# Fitting a nanobody to a bacterial serine protease

How does a binder grip a surface that mixes positive charges, oily side chains and polar backbone? Burying the oily groups is favorable, but any polar group stripped of water needs a new partner. The loops and strands of this site on a bacterial serine protease pose that problem for a nanobody, whose binding loops are called CDR1, CDR2 and CDR3.

Target sequence: MSRLPPLLLLCLLPFASAAAEADKPSRADLQRVLERHGRSVVHVKGPRNAGPGVFVGSAGQVLTSVTPVGASFTGLNAATVEHDGKTLPARVVMASQDLQVAVLAAPDGAYPAAPVKVLRDGDSLDGRWLVGVLPAKKGQPARPVPARARAAQPPFYDVPLALPAGSPVFDAEGRLVAVVVKKHRRGCRVLPLSAVKVELASVDMP

Starting nanobody: QVQLQESGGGLVQAGGSLRLSCAASGNISSFVWMGWYRQAPGKEREFVAAIFSTGFTDYADSVKGRFTISRDNAKNTVYLQMNSLKPEDTAVYYCASSGRDYWGQGTQVTVSS

Here is the predicted structure of the unmutated complex.
Amino acid sequence: MSRLPPLLLLCLLPFASAAAEADKPSRADLQRVLERHGRSVVHVKGPRNAGPGVFVGSAGQVLTSVTPVGASFTGLNAATVEHDGKTLPARVVMASQDLQVAVLAAPDGAYPAAPVKVLRDGDSLDGRWLVGVLPAKKGQPARPVPARARAAQPPFYDVPLALPAGSPVFDAEGRLVAVVVKKHRRGCRVLPLSAVKVELASVDMP
Amino acid sequence: QVQLQESGGGLVQAGGSLRLSCAASGNISSFVWMGWYRQAPGKEREFVAAIFSTGFTDYADSVKGRFTISRDNAKNTVYLQMNSLKPEDTAVYYCASSGRDYWGQGTQVTVSS
């Protein structure tokens, strides 16, 4: 064997190469995200606009962009949430132009949600592998796609995957970590869940 | 099943007024909001105005100050009062609600210059 001995390769590479490969989503990781996305994603409708959103916890809180609703409707049943063929009224808990997101509350009940990841102080998504789900279109099914996040103007990150505003974004372990706040032609801007953790403190965490 | 019927469209000179009506076959107080939308030839349907069950109203910037949305729950009817009409307001106007996509057939508004 004129190549590297297995023992020498193991000693020289485990720090750098193993860490990089361990972070990259596997095929199984992508499929887990697709399943969790499919269960937890909703269609949010307001009078002006509509877009995706996601259940956060099982109690009916929905995270979405500010586009379907605005801050002037806080406290009102100003939106509807469609999930699994059912349409529910939703109260606007908060809407923030600065953060570009809204939190809604569906009626009391039990709702499907993915596990969440709330970043701790000092943690960053910069350079991390995230997973988004491209929506189904024209006979093509929804597809999970990995992409690396890059720091943008705080508290935002940019992801080179063009997702609609309100779309959920997952980490490689299949935990909900961020929401899309703005779509660009070549990517999107996302807000990590940690930026709305006061509003999320009332949501059951897995 | 709720059906919506728009009426009150027509031909009007620029600067004139029209009042549109949207009659519902069911109880409109059950909707979170009802709204007016319009579609000009070759363009996408766009938001015009909404009224919420709370009485709050919302308007597109292009119509704010000229159009007024209102409702009469006893008549199950939503109105759009359109004043100071411009040629750019020419479109088919549709009523819709927060429920399922209940679109009426629309009513044509034509504003001549």

Every structure here, and every gain or loss in binding, is computed rather than measured. Residues are numbered sequentially along each chain, not by an antibody scheme. Each round changes the current lead, which at first is the starting nanobody.

## 1. Trp33Leu and Ala50Met

Are Trp33Leu and Ala50Met together predicted to strengthen or weaken binding?

They are predicted to weaken it. The pair shrinks an aromatic side chain in CDR1 and lengthens a small one in CDR2. Neither the starting nanobody nor the variant has a reliable placement on the target, so contacts cannot explain the loss. Both changes are dropped.

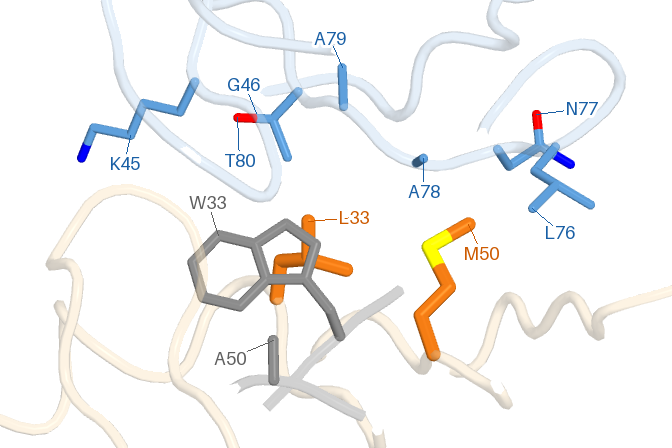
Trp33Leu and Ala50Met near target Lys45, Gly46 and Ala78, with old side chains gray, new ones orange and target residues blue. In every panel, a dashed line is a polar contact in that particular model; the text counts only contacts that most of the models share.

## 2. Asp58Trp

Which way does predicted binding move with Asp58Trp?

Downward. A bulky ring replaces a negative charge in CDR2, but the binder's position remains too uncertain to say why this hurts. Asp58 stays.

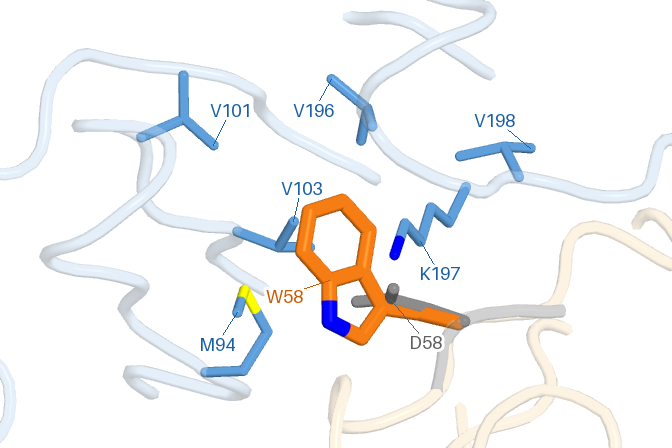
Asp58Trp near target Met94, Val101 and Val196, with the old binder overlaid on the new pose.

## 3. Phe52Tyr

In short, what is the expected effect of Phe52Tyr?

It is expected to enhance binding. A credible pose emerges, with Tyr52 of CDR2 resting against the target's Pro47, Asn77 and Ala78. Tyrosine keeps the ring and adds a hydroxyl, which may suit this partly polar patch, although no hydrogen bond from it is seen. This variant becomes the current lead.

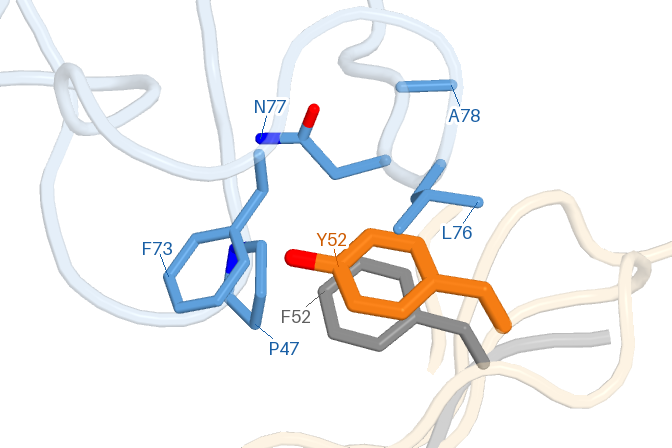
Phe52Tyr beside target Pro47, Asn77 and Ala78.

## 4. Trp33Phe and Tyr59Thr

Do Trp33Phe and Tyr59Thr tend to improve or spoil modelled binding?

They tend to improve it. In CDR1, Phe33 covers the target's Lys45, Gly46 and Pro47 just as tryptophan does, so the smaller ring seems sufficient. In CDR2, position 59 loses its backbone hydrogen bond to target Arg48 and only grazes that residue. Meanwhile, the backbone of binder Gly99 gains a hydrogen bond to target Lys45. The credit cannot be divided between the changes, and both are carried forward.

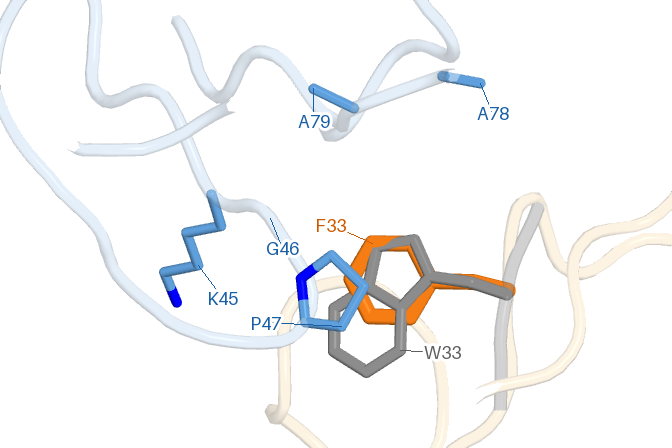
Trp33Phe beside target Lys45, Gly46 and Pro47.

## 5. Phe56Ile and Asp58Gly

Would Phe56Ile with Asp58Gly be predicted to mature affinity?

No, predicted affinity erodes sharply. In the current lead's CDR2, Phe56 lies against the target's hydrophobic Phe73 and Leu76, while Asp58 forms a salt bridge with target Arg48. The variant removes both ring and charge and has no dependable pose. Either loss could be responsible, and neither change is kept.

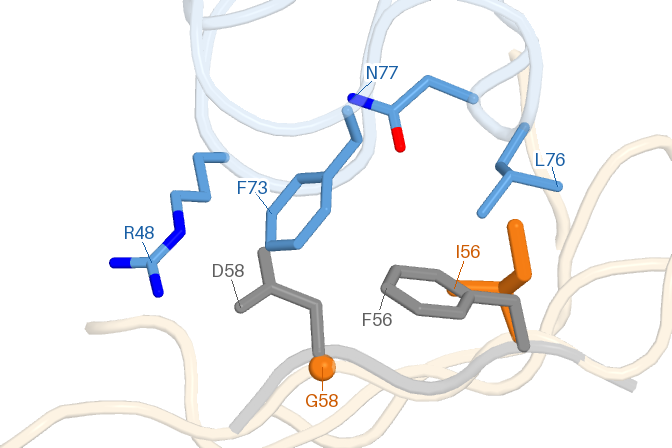
Phe56Ile and Asp58Gly overlaid on the earlier pose, near target Arg48, Phe73 and Leu76.

## 6. Ser98Gly and Arg100Ser

Are Ser98Gly and Arg100Ser predicted to strengthen or weaken binding?

They are predicted to weaken it. In CDR3, position 98 only brushes target Thr80, whether as serine or glycine. Arg100 hydrogen-bonds to the backbone of target Asn49, whereas Ser100 merely skims target Lys45. Binder Tyr52 gains contact with target Phe73, but the loop gives up a hydrogen bond without replacing it, a plausible reason for the decline. The current lead stands.

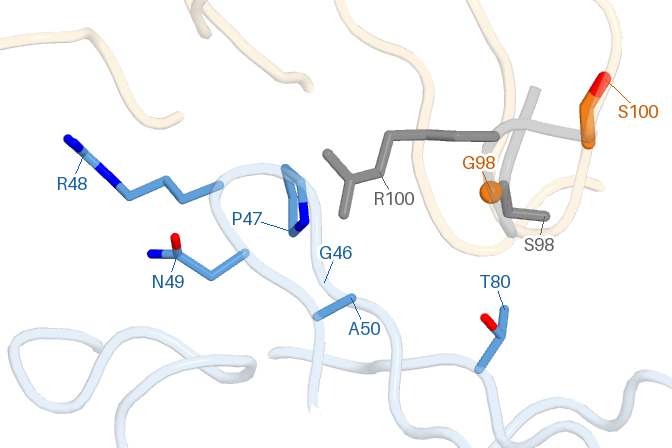
Ser98Gly and Arg100Ser near target Arg48, Asn49 and Thr80.

## 7. Thr59Val and Asp101Trp

Where does computed binding go with Thr59Val and Asp101Trp?

Downward. Val59, like threonine, hardly meets target Arg48. In CDR3, Trp101 leans on target Lys45 in place of aspartate's salt bridge, and binder Gly99 loses its hydrogen bond to the same lysine. Binder Tyr52 again reaches target Phe73, but the added packing apparently fails to repay the lost polar contacts. Both changes are set aside.

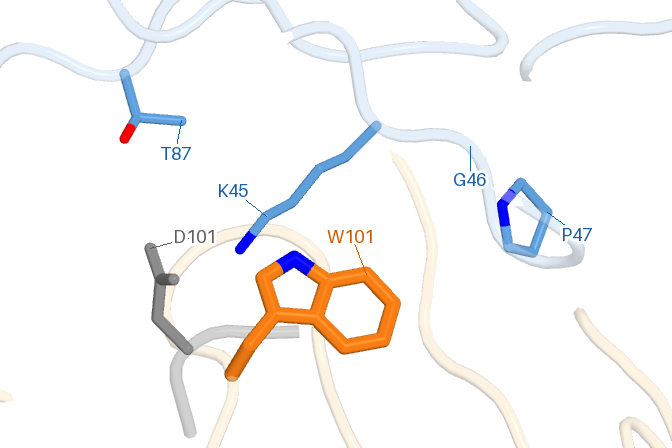
Asp101Trp near target Lys45 and Thr87.

## 8. Ser98Arg and Arg100Ser

Briefly, what should be expected of Ser98Arg with Arg100Ser?

The pair is expected to enhance binding. Where Ser98 only brushes target Thr80, Arg98 hydrogen-bonds to the backbone of target Pro47 and Arg48 and lies along Asn49. Ser100 gives up arginine's bond to target Asn49 and lightly touches Thr87. Binder Val32, Phe33 and Tyr52 gain packing on target Asn77, Ala79 and Phe73, respectively, while binder Gly99 and Asp101 lose their bonds to target Lys45.

Round 6 also contains Arg100Ser, so the different outcome points to arginine rather than glycine at 98. Its long side chain and hydrogen-bond donors probably suit the exposed backbone carbonyls. Both changes enter the current lead.

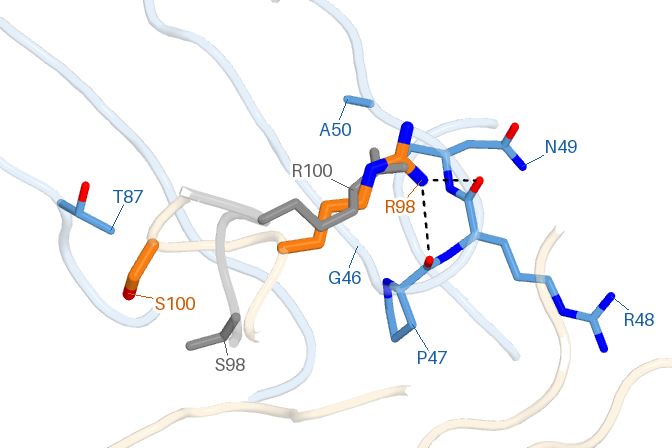
Ser98Arg and Arg100Ser near target Pro47, Arg48, Asn49 and Thr87, with the old binder overlaid on the new pose.

## 9. Thr54Tyr

Does Thr54Tyr tend to help or harm modelled binding?

It harms it badly. Thr54 in CDR2 makes only glancing contact with target Leu76, and with tyrosine there the binder has no trustworthy placement. The ring may crowd this edge of the interface, though the contacts cannot confirm that. Thr54 stays.

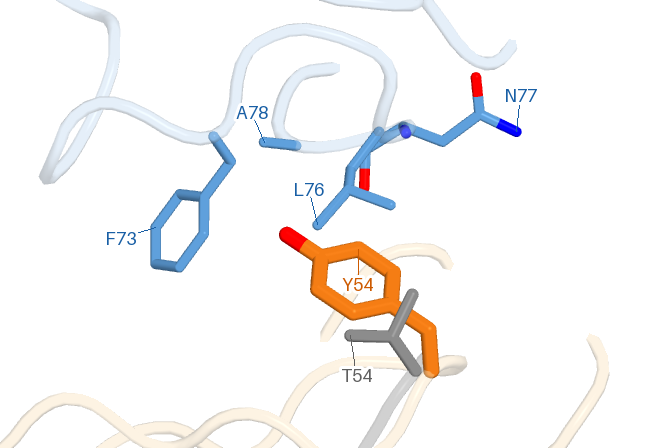
Thr54Tyr overlaid on the earlier pose, near target Phe73, Leu76 and Asn77.

## 10. Phe33His and Gly99Ser

Would Phe33His with Gly99Ser count as affinity-maturing in the predictions?

No, predicted affinity falls steeply. In the current lead, Phe33 covers target Lys45, Gly46, Pro47 and Ala79, and the backbone of Gly99 hydrogen-bonds to target Thr80. The variant has no convincing pose. Histidine may be too polar for its patch, or serine may disturb a loop shape that glycine permits. Neither is adopted.

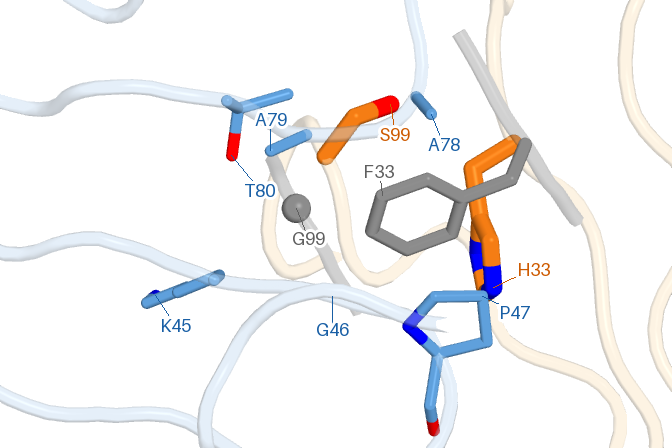
Phe33His and Gly99Ser overlaid on the earlier pose, near target Gly46, Pro47 and Thr80.

## 11. Phe33Gln and Phe56Ser

Are Phe33Gln and Phe56Ser predicted to tighten or loosen binding?

They are predicted to loosen it greatly. Polar side chains replace the ring over target Gly46 and Pro47 and the ring against target Phe73 and Leu76, and no reliable pose remains. Lost hydrophobic packing is a likely cause, though its share at each position is unknown. Both phenylalanines stay.

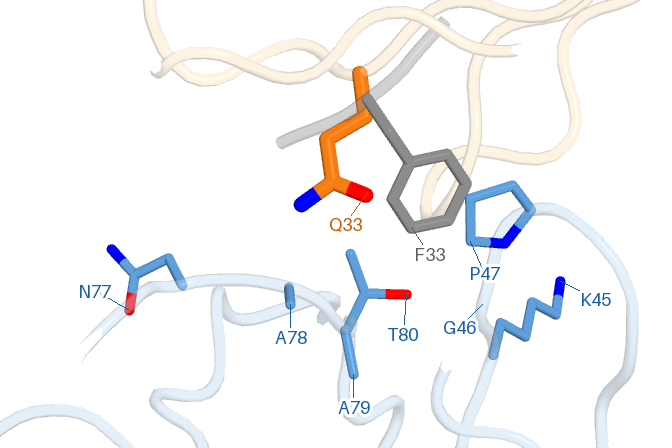
Phe33Gln overlaid on the earlier pose, near target Lys45, Gly46, Pro47 and Ala79.

## 12. Phe33Leu and Arg98Leu

In which direction does predicted binding move with Phe33Leu and Arg98Leu?

Far downward. Leucine keeps position 33 oily but lacks a flat face to lay over target Gly46 and Pro47. At 98, its side chain cannot supply arginine's hydrogen bonds to the target backbone. Either could explain why the variant cannot be placed with confidence. The current lead is unchanged.

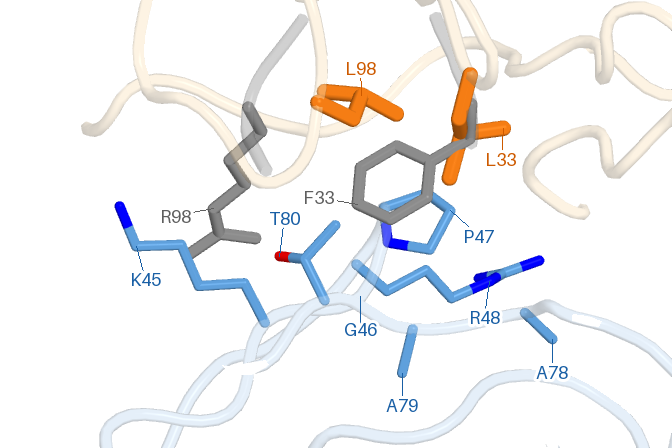
Phe33Leu and Arg98Leu overlaid on the earlier pose, near target Gly46, Pro47 and Arg48.

## 13. Val32Ile and Phe33Tyr

What is the expected effect of Val32Ile with Phe33Tyr?

They are expected to diminish binding severely. In CDR1, Ile32 keeps valine's contacts with target Asn77 and Pro89 but loses Ala78 and Thr80. Tyr33 gains hydrogen bonds to the backbone of target Lys45 and Gly46 and still covers Gly46 and Pro47, but no longer packs against Lys45 or Ala79. Slightly larger side chains may spoil a snug fit, which new hydrogen bonds do not rescue. Both changes are dropped.

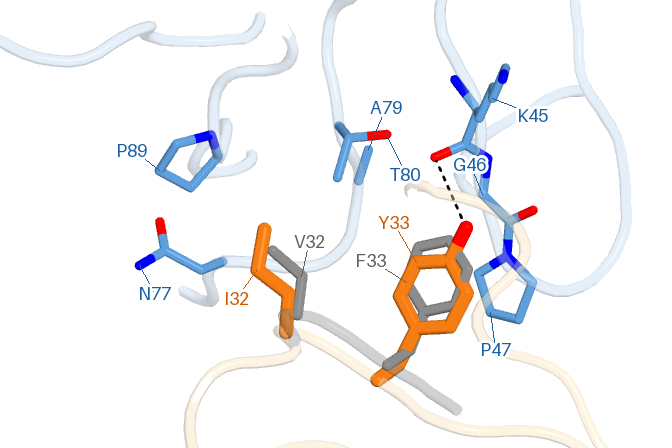
Val32Ile and Phe33Tyr near target Lys45, Gly46, Asn77 and Pro89.

## 14. Phe56Ile and Gly99Arg

Do Phe56Ile and Gly99Arg tend to improve or spoil computed binding?

They spoil it heavily, leaving no dependable pose. Isoleucine removes the ring that meets target Phe73 and Leu76, while arginine adds bulk and charge where the binder's backbone bonds to target Thr80. Phe56Ile also appears in round 5, which makes it a suspect, but it is never tested alone. Neither change is kept.

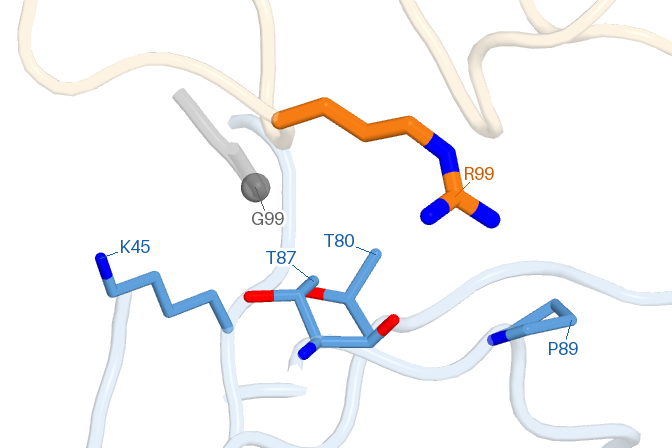
Gly99Arg overlaid on the earlier pose, near target Lys45, Thr80 and Thr87.

## 15. Phe33Asp and Arg98Asn

Would Phe33Asp with Arg98Asn be predicted to mature affinity?

No, predicted affinity drops sharply, and the binder's placement becomes uncertain. Aspartate puts a charge where the ring covers target Gly46 and Pro47, which may be costly despite the nearby Lys45. Asparagine can donate hydrogen bonds but may be too short to reach the backbone that Arg98 holds. The current lead stands.

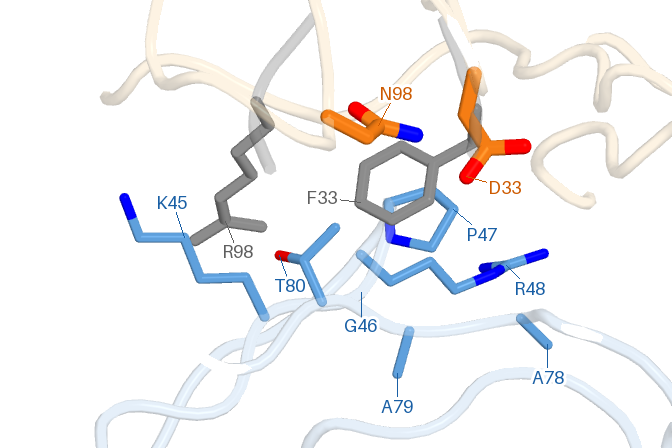
Phe33Asp and Arg98Asn overlaid on the earlier pose, near target Lys45, Pro47 and Arg48.

## What does this target want from a binder?

The best design comes from round 8 and carries Trp33Phe, Phe52Tyr, Tyr59Thr, Ser98Arg and Arg100Ser. It is predicted to bind far better than the start, with moderate confidence in its interface.

Final nanobody: QVQLQESGGGLVQAGGSLRLSCAASGNISSFVFMGWYRQAPGKEREFVAAIYSTGFTDTADSVKGRFTISRDNAKNTVYLQMNSLKPEDTAVYYCASRGSDYWGQGTQVTVSS

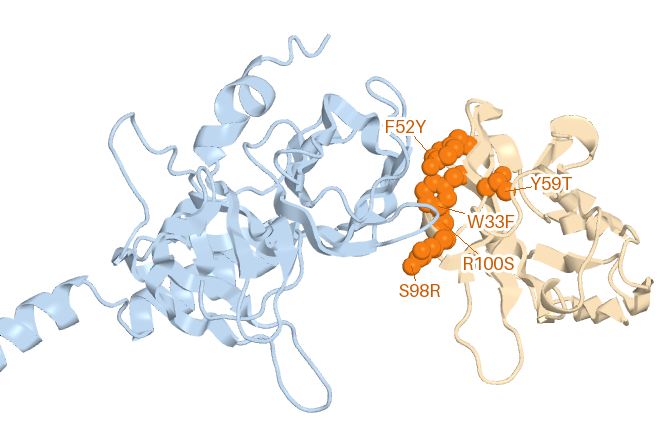
The whole final complex, with the target pale blue, the binder pale orange and side chains that differ from the start as orange spheres.

The predictions favor surrounding the target's Pro47 with rings: Phe33, Tyr52 and the framework's Tyr37 and Phe47, alongside a small Ala50. They also favor compact Val32 against target Asn77 and Pro89, and aromatic Phe56 against target Phe73 and Leu76.

The preferred polar contacts gather on the same target loop. Binder Arg98 and Tyr37 hydrogen-bond to its backbone, while Asp58 and the backbone of Thr59 engage target Arg48. Nearby, binder Gly99 bonds to target Thr80.

The predictions argue against bulk at binder position 54 and against losing the charge at 58. They also discourage replacing Phe33, Phe56, Arg98 or Gly99, or enlarging Val32, although that evidence comes from paired changes and does not isolate any one position.